Biochemist: This site poses an awkward chemical problem. The target, a histidine kinase from a Planctomycetaceae bacterium, offers an exposed greasy, aromatic loop with lysines and arginines close by. A binder has to cover the grease and also cope with the positive charge. Our binder is a nanobody, and both chains are numbered sequentially, not by an antibody scheme.

Target sequence: MSENLRFFTSRKHPVWAPIDIAEVVQESLKRVRAYQARRNVHVRCDPLTSVFAYGDQEWITMAVTNLLENAIEHTPSESHYRVTVDVDSRKTRVLVEDQGPGITPGSEYQIFKPFYTTQPGATGLGLANVRRVIEIHGGGIQVANMEHGGALFILKLPRIQAQQAA

Starting binder sequence: QVQLQESGGGLVQAGGSLRLSCAGSGRTLSTFVLAWFRQAPGKEREFVSSINWDGSITVYRDSVKGRFTIARDNAANAVYLQMNSLKPEDTAVYYCAAFDPDTFGLYWGQGTQVTVSS

Folding the sequences together gives this model.
């Protein structure tokens, strides 16, 4: 049974600051712990190295939390999903792999529309919230099917150097 | 706070029509994405239709496409669902939902009963 995704903030604008994406992922994993237990789903997360972005820590944590909840929902019981944080020269990325059925080919755009869902009991807002938050932060989100099954979600944020924020 | 109130539900024979209304109060809905959901007895709530803030994008669940039409009237602070060619399987409590993309707030109405008799 999918959990109703609830993402709400009383603030109408982000509070911009340097944020550590490793800390964001750690906090998001804490927030989903009960849902993981109810679904009997496990996470595999490599050791996290600090990488930085400029943004609202609360909003980005809620976006990552929504992405993890999506992975937990679609991963079979007694299986795992995987979270990875990496960088390239210009972007910090959060990668989330699930073990579900993957995305219907051709629906990659539709899954991010608000309220779009074929799943009973779901609101269809989780991925729309993720896309909206990340786009406000100058980033993007994309999805691809894994060769062995399941979906890979790639959340991208512009990389910053910590001294530029000081 | 946003308050949503549905109206227009009732008992109708199969093949008939109903028009549901949802009025917003407390705040204007002009920037919200608006939607209708429904819940039949013993089933999970399911998506029916949605409409973006300016009405340029509408989405329908497959089983209602061509029979139901969502519309909004921002001046009246309202959203509507015209339901034509009703079937017994459309019997449910219908809920209005409003999503504020600026605050990520989600608001629900109290629901209105639609019963389609064969």
């Amino acid at each position: 049974m999918s959990e109703n995704l609830r993402f709400f903030t009383s603030r109408k604008h982000p509070v911009w600051a340097p944020i550590d994406i490793a800390e964001v992922v750690q906090e998001s994993l804490k927030r989903v712990r009960a849902y993981q237990a109810r679904r009997n789903v496990h996470v595999r997360c490599d050791p996290l190295t600090s990488v930085f972005a400029y943004g609202d820590q609360e909003w980005i944590t809620m976006a990552v939390t929504n992405l993890l909840e999506n992975a937990i929902e679609h991963t079979p019981s007694e299986s795992h999903y995987r979270v990875t944080v990496d960088v390239d020269s210009r972007k910090t990325r959060v990668l989330v792999e699930d073990q579900g059925p993957g995305i219907t080919p051709g629906s990659e755009y539709q899954i991010f529309k608000p309220f779009y869902t074929t799943q009973p009991g779901a609101t269809g807002l989780g991925l729309a919230n993720v896309r909206r938050v990340i786009e406000i932060h100058g980033g993007g989100i994309q999805v691809a099917n894994m060769e062995h099954g399941g979906a890979l979600f790639i959340l991208k944020l512009p990389r910053i150097q910590a001294q530029q924020a000081a | 706070q946003v308050q949503l109130q549905e109206s227009g539900g009732g008992l109708v024979q199969a093949g008939g029509s109903l028009r549901l209304s949802c009025a917003g109060s407390g705040r204007t809905l002009s920037t919200f994405v608006l939607a209708w959901f429904r819940q039949a007895p013993g089933k999970e709530r399911e998506f029916v239709s949605s409409i973006n803030w300016d009405g340029s994008i509408t989405v329908y669940r497959d089983s209602v496409k061509g029979r139901f039409t969502i519309a909004r009237d921002n001046a009246a602070n309202a959203v509507y669902l015209q339901m034509n060619s009703l079937k017994p399987e459309d019997t449910a409590v219908y809920y209005c939902a409003a999503f504020d993309p600026d605050t990520f707030g989600l608001y629900w109405g109290q629901g209105t009963q639609v019963t389609v008799s064969s």

Structural biologist: One caution applies throughout: the poses, and whether each swap helps or hurts, come from computation, and no experiment has confirmed them.

Biochemist: The first step is F104Y/L106M, two swaps in CDR3. What happens?

Structural biologist: The pair is predicted to bind worse, so the start remains the current lead. There, the binder's Phe104 packs against the target's Phe7, Thr9, Trp59, Asn129, Arg132 and Val133, while Leu106 sits on Phe115, Thr123 and Leu125. The variant's pose is too uncertain to show what changes. Both old side chains are already well packed, so perhaps the altered shapes fit less well, but the swaps can't be separated.

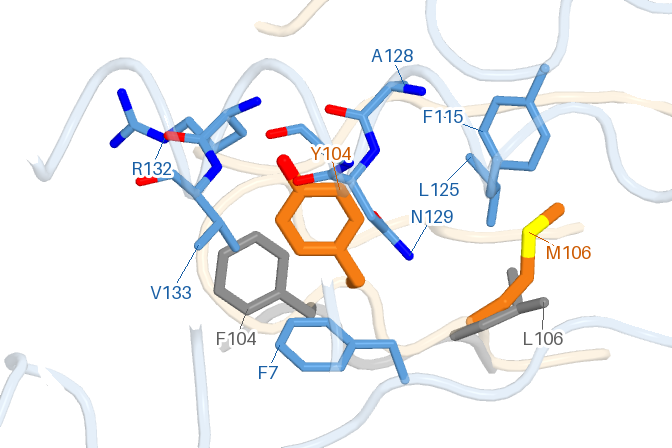
F104Y/L106M laid onto the earlier design's pose, with the old side chains gray, the new ones orange and target residues such as Phe7, Phe115 and Asn129 blue. The close-ups each come from a single predicted structure, whose polar contacts are dashed; the description keeps to bonds found in a majority of the models.

Biochemist: Next is F104N/G105Q, neighbors in CDR3.

Structural biologist: This double swap is expected to reduce affinity, and the lead stays put. Asn104 gives up the broad aromatic face of Phe104, which probably costs packing. Gly105 only grazes the target's Phe8 beforehand, so it has little to lose. Again the modelled pose is unreliable, and the two effects remain tangled.

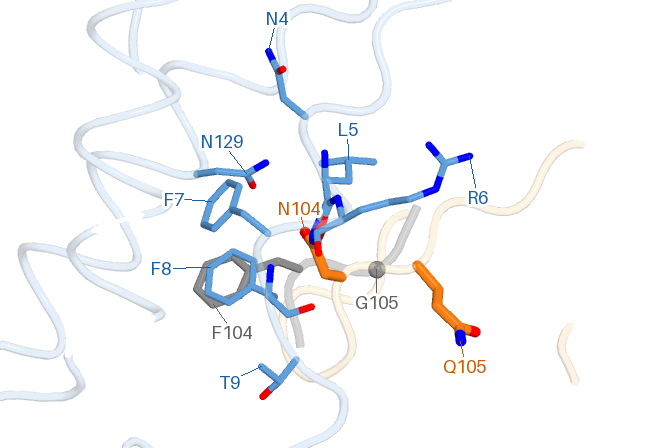
Close-up of F104N/G105Q, with target residues including Phe7, Phe8, Thr9 and Asn129.

Biochemist: And D102R, a single swap in CDR3?

Structural biologist: It is predicted to bind worse, and we don't keep it. In the current lead, the binder's Asp102 forms a salt bridge with the target's Arg132. Arginine reverses that charge, so the likely reason is repulsion where there was attraction, though the new pose is uncertain.

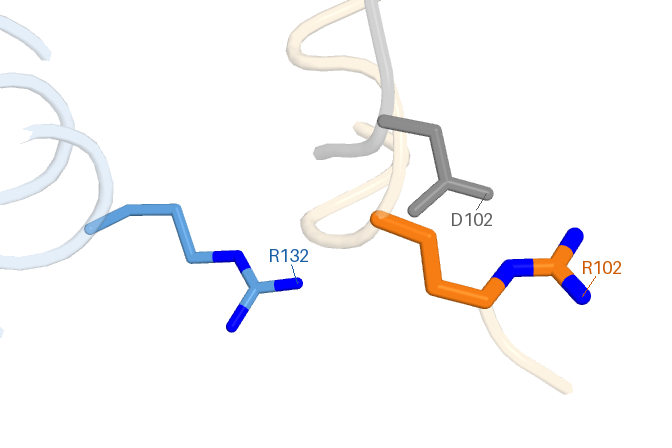
Close-up of D102R beside the target's Arg132.

Biochemist: Now I57D/P101W, one swap in CDR2 and one in CDR3.

Structural biologist: Predicted affinity improves by a large margin, and this becomes the current lead. Ile57 has no steady partner before; Asp57 forms a salt bridge with the target's Lys113. Pro101 merely brushes Arg132, whereas Trp101 packs on both Pro114 and Arg132. Framework Phe47 also gains Tyr116, while Thr103 loses a backbone hydrogen bond with Thr9. Opposite charge and added aromatic surface plausibly help, but this step can't divide the credit.

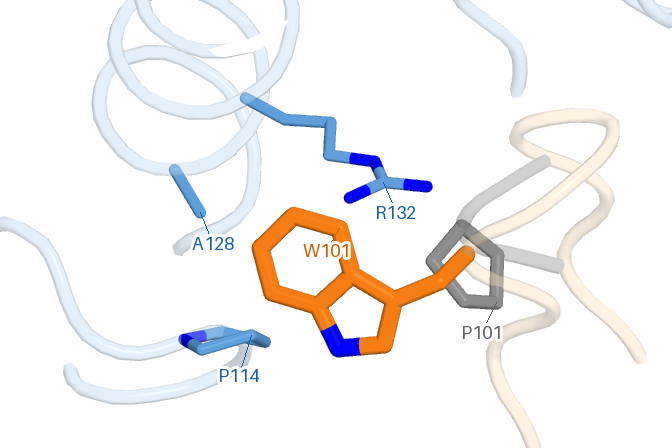
Close-up of P101W, with the target's Pro114, Ala128 and Arg132.

Biochemist: With those two in place, what does G105K in CDR3 do?

Structural biologist: Essentially nothing: predicted binding is about level, and the lead is unchanged. Gly105 barely reaches the target's Arg6, and Lys105 finds no steady contact at all. Framework Glu44 loses its packing on Gly121, with no clear effect. The new side chain probably just points at too little of the target to matter.

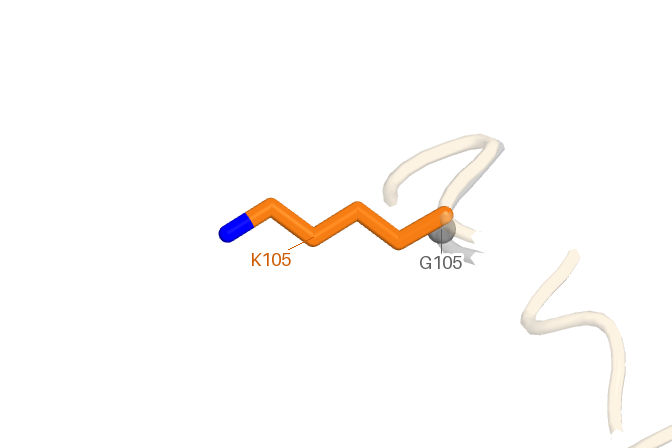
Close-up of G105K, with the old binder laid onto the new pose; no target residue is close enough to be drawn.

Biochemist: T103I, also in CDR3?

Structural biologist: No real difference is predicted here either, so Thr103 stays. The threonine lightly touches the target's Phe8 and Thr9; Ile103 packs on Phe8 and Lys12. That extra greasy contact doesn't translate into a predicted gain, and the contacts don't say why.

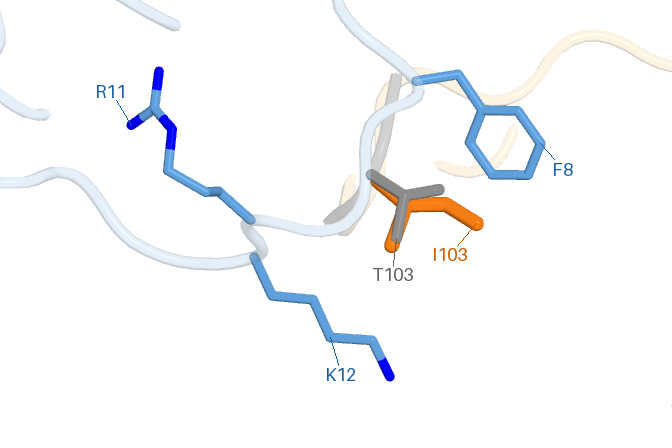
Close-up of T103I, with the target's Phe8, Arg11 and Lys12.

Biochemist: Then V33Y/L106V, joining CDR1 and CDR3.

Structural biologist: The pair is predicted to bind better and becomes the current lead. Tyr33 packs on the target's Pro114 and Phe115, just as Val33 does. Val106 keeps Phe115 and Leu125 but gives up Thr123, which the binder's Trp108 now covers. Ser50 loses Phe115. A larger aromatic at 33 may suit that proline and phenylalanine, but no variant isolates either swap.

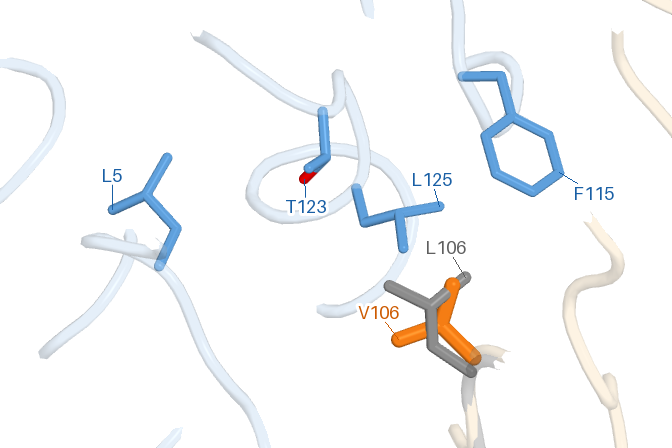
Close-up of L106V, with the target's Leu5, Phe115, Thr123 and Leu125.

Biochemist: T103I returns, this time with F104L.

Structural biologist: Together they are expected to reduce affinity sharply, and the lead holds. Phe104 touches six target residues, but Leu104 keeps only Arg132. Ile103 makes just glancing contacts, and Val59 loses Tyr116. New contacts from Trp108 to Glu3 don't make up for it. T103I alone was neutral in an earlier lead, so suspicion falls on F104L: leucine is smaller and lacks the aromatic ring.

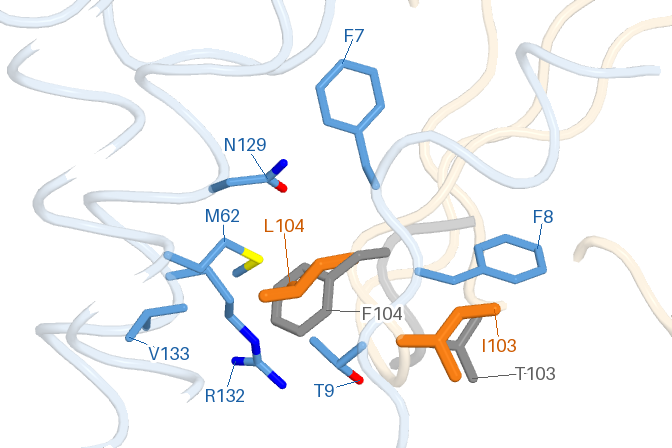
Close-up of T103I/F104L, with target residues including Phe7, Thr9, Asn129 and Arg132.

Biochemist: A35Y/V106R puts large side chains in CDR1 and CDR3.

Structural biologist: It is predicted to bind far worse and is dropped. Ala35 packs on the target's Phe115, and Val106 on Phe115 and Leu125. Tyrosine may be too big for the first spot, and a charged arginine suits greasy neighbors poorly. The pose is unreliable, so neither swap can be singled out.

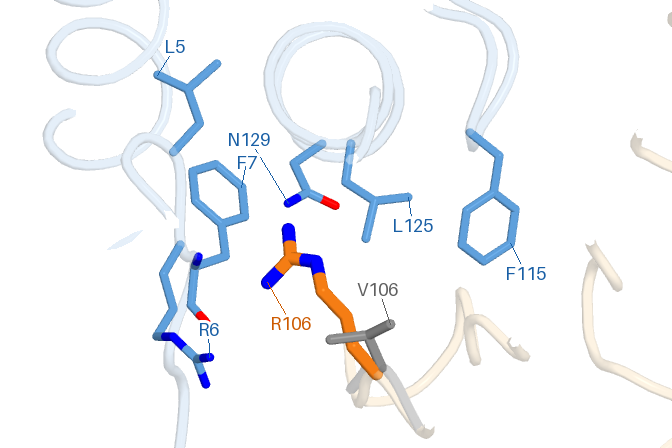
Close-up of V106R laid onto the earlier design's pose, with target residues including Phe7, Phe115 and Leu125.

Biochemist: F104R, on its own?

Structural biologist: This one is expected to enhance affinity, and it is carried forward as the current lead. Arg104 abandons most of Phe104's partners. It packs on the target's Phe8 and Lys12, hydrogen-bonds to the backbone of Thr9, Ser10 and Arg11, and makes another hydrogen bond to Thr9. Phe99 and Trp101 shift from Pro114 to Phe8. The likely reason is that a long polar side chain can satisfy the loop's backbone, even with positive charges nearby.

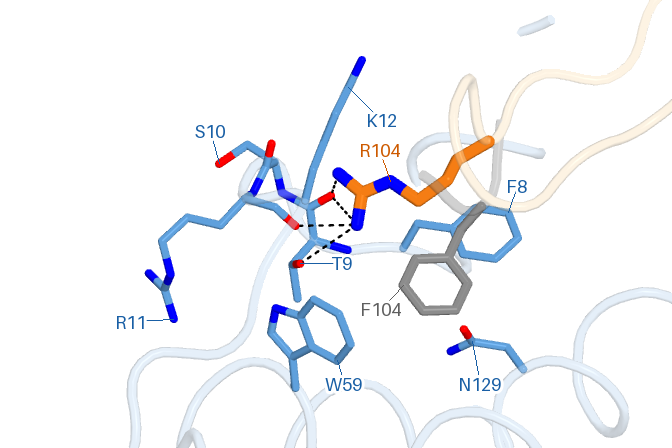
Close-up of F104R, with target residues including Phe8, Thr9, Ser10, Arg11 and Lys12.

Biochemist: Next, W101P/D102R in CDR3.

Structural biologist: Binding is predicted to be worse, so both original residues stay. Trp101 now packs on the target's Phe8, Ala128, Asn129 and Arg132; Pro101 offers only a hydrogen bond from its backbone to Arg132. Arg102 loses the backbone hydrogen bond that Asp102 makes to Lys12. The pose shifts, and Arg104 drops its bonds to the backbone of Thr9 and Arg11 and sits near Arg132, a like charge. Lost aromatic packing probably contributes, but the swaps come as a pair.

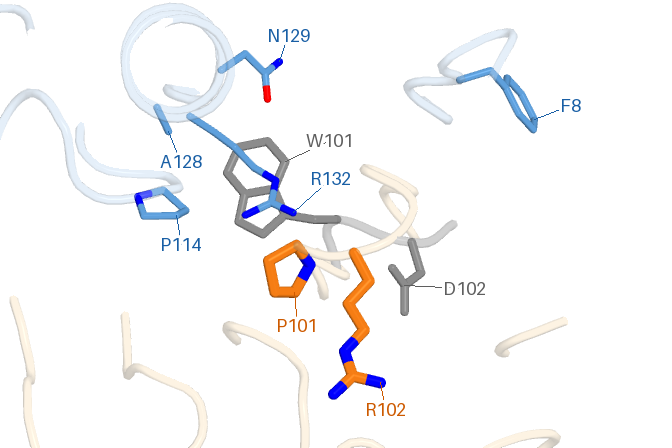
Close-up of W101P/D102R, with target residues including Phe8, Asn129 and Arg132.

Biochemist: And Y33T/W101P, in CDR1 and CDR3?

Structural biologist: This is also predicted to bind worse than the current lead, which stands. Thr33 still packs on the target's Pro114 and Phe115, though it is smaller and not aromatic. Pro101 again replaces broad packing with one backbone hydrogen bond to Arg132, and Arg104 again loses Thr9 and Arg11 backbone bonds. Asp102 regains its salt bridge with Arg132, evidently without making up the difference. Losing aromatic surface is the probable cost, its split unknown.

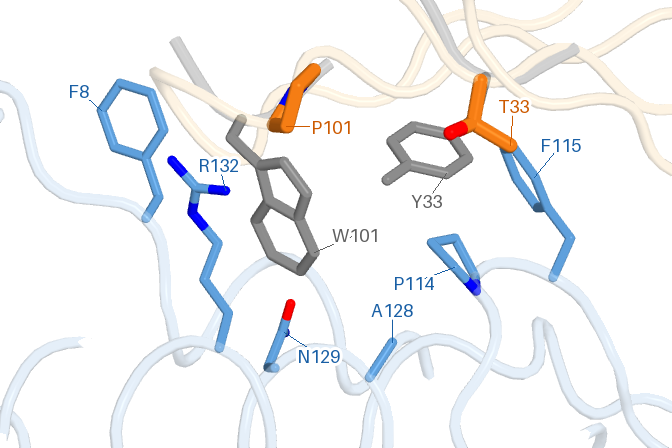
Close-up of Y33T/W101P, with target residues including Phe8, Pro114, Phe115 and Arg132.

Biochemist: What about L34I in CDR1?

Structural biologist: Predicted affinity hardly moves, so Leu34 is retained. Either side chain only skims the target's Phe115. Val106 loses its packing on Thr123, with little apparent consequence. The two residues are similar in size and greasiness, which fits a neutral result.

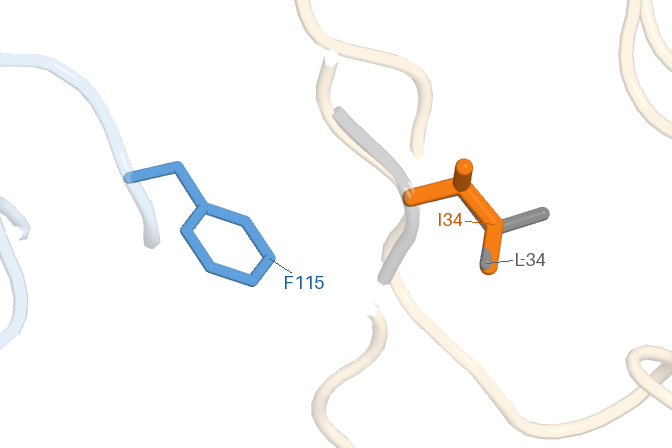
Close-up of L34I near the target's Phe115.

Biochemist: D57I puts the original CDR2 residue back.

Structural biologist: Predicted binding becomes far worse, so Asp57 remains. Ile57 still packs on the target's Lys113 but can't form the salt bridge. Val59 also loses Gln110 and Lys113, and Phe99 swings from Phe8 to Pro114. As a single swap, this ties a large predicted benefit to Asp57 in this lead, most simply through its charge.

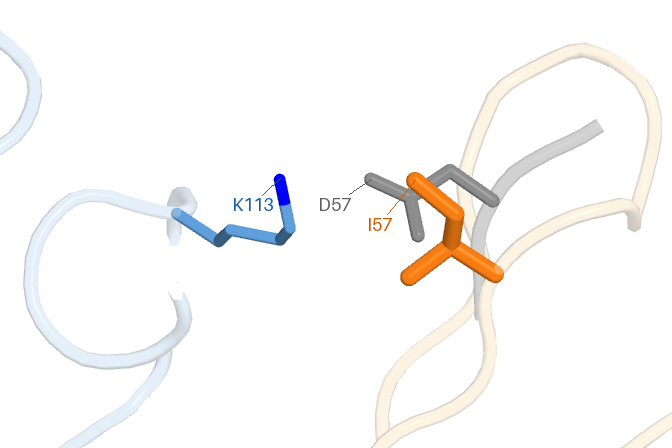
Close-up of D57I at the target's Lys113.

Biochemist: R104E/V106Y, both in CDR3?

Structural biologist: The pair is expected to reduce affinity and isn't adopted. Glu104 packs only on the target's Phe8, and all of Arg104's hydrogen bonds to the loop are gone, which is the likeliest cost. Tyr106 keeps Phe115 and Thr123, trading Asn4 for Leu125. Its own share can't be judged.

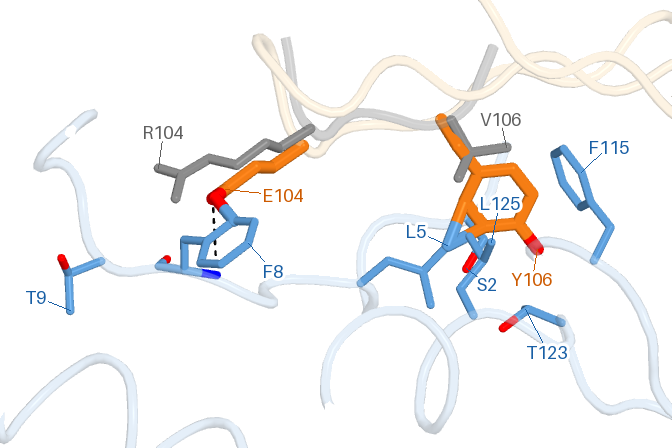
Close-up of R104E/V106Y, with target residues including Phe8, Thr9, Phe115 and Leu125.

Biochemist: And A35V/V106T, in CDR1 and CDR3?

Structural biologist: It is predicted to bind far worse, and the lead is kept. Ala35 packs on the target's Phe115; Val106 covers Asn4, Phe115 and Thr123. Valine adds bulk at 35, and threonine puts a polar group at 106, so either could disturb the fit. The uncertain pose doesn't settle which.

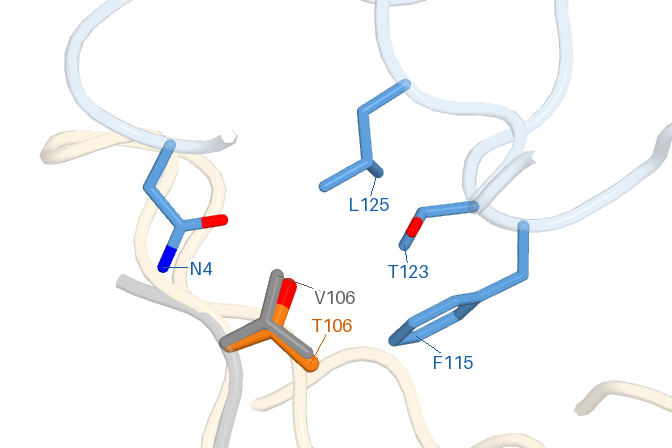
Close-up of V106T laid onto the earlier design's pose, with the target's Asn4, Phe115, Thr123 and Leu125.

Biochemist: So which design finishes as the best?

Structural biologist: The one set by F104R. It carries V33Y, I57D, P101W, F104R and L106V, and is predicted to bind far better than the start, with a confidently modelled interface.

Final binder sequence: QVQLQESGGGLVQAGGSLRLSCAGSGRTLSTFYLAWFRQAPGKEREFVSSINWDGSDTVYRDSVKGRFTIARDNAANAVYLQMNSLKPEDTAVYYCAAFDWDTRGVYWGQGTQVTVSS

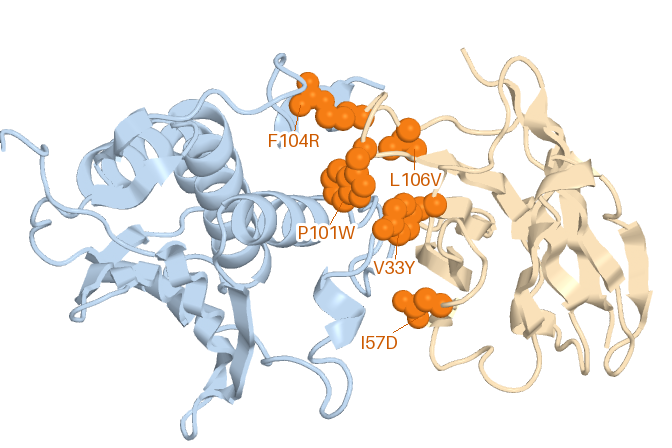
The whole final complex, target pale blue and binder pale orange, with the side chains that differ from the start shown as orange spheres.

Biochemist: What does this target want from a binder, then?

Structural biologist: The predictions favor an acid at 57 to pair with the target's Lys113; that is the clearest lesson, because the reversal was tried alone. At 104 they favor arginine, which hydrogen-bonds to the Thr9 to Arg11 loop. Phenylalanine is the next best choice seen there, while tyrosine, asparagine, leucine and glutamate all appear in losing pairs.

At 101, a broad aromatic looks better than proline, though proline was always tested alongside another swap. Tyr33 looks favorable on Pro114 and Phe115, with the same doubt. Around Phe115, the predictions favor keeping Ala35 small and 106 a compact, greasy valine; larger, polar or charged replacements fared badly, but only in pairs. Arginine at 102 is best avoided near Arg132: it lost alone in the starting design and again in a pair.

Positions 34, 103 and 105 offer little leverage by themselves. Framework Phe37 and Phe47 also cover Phe115, and Arg45 shares a backbone hydrogen bond with Gly121, but none of these was varied, so their importance is untested.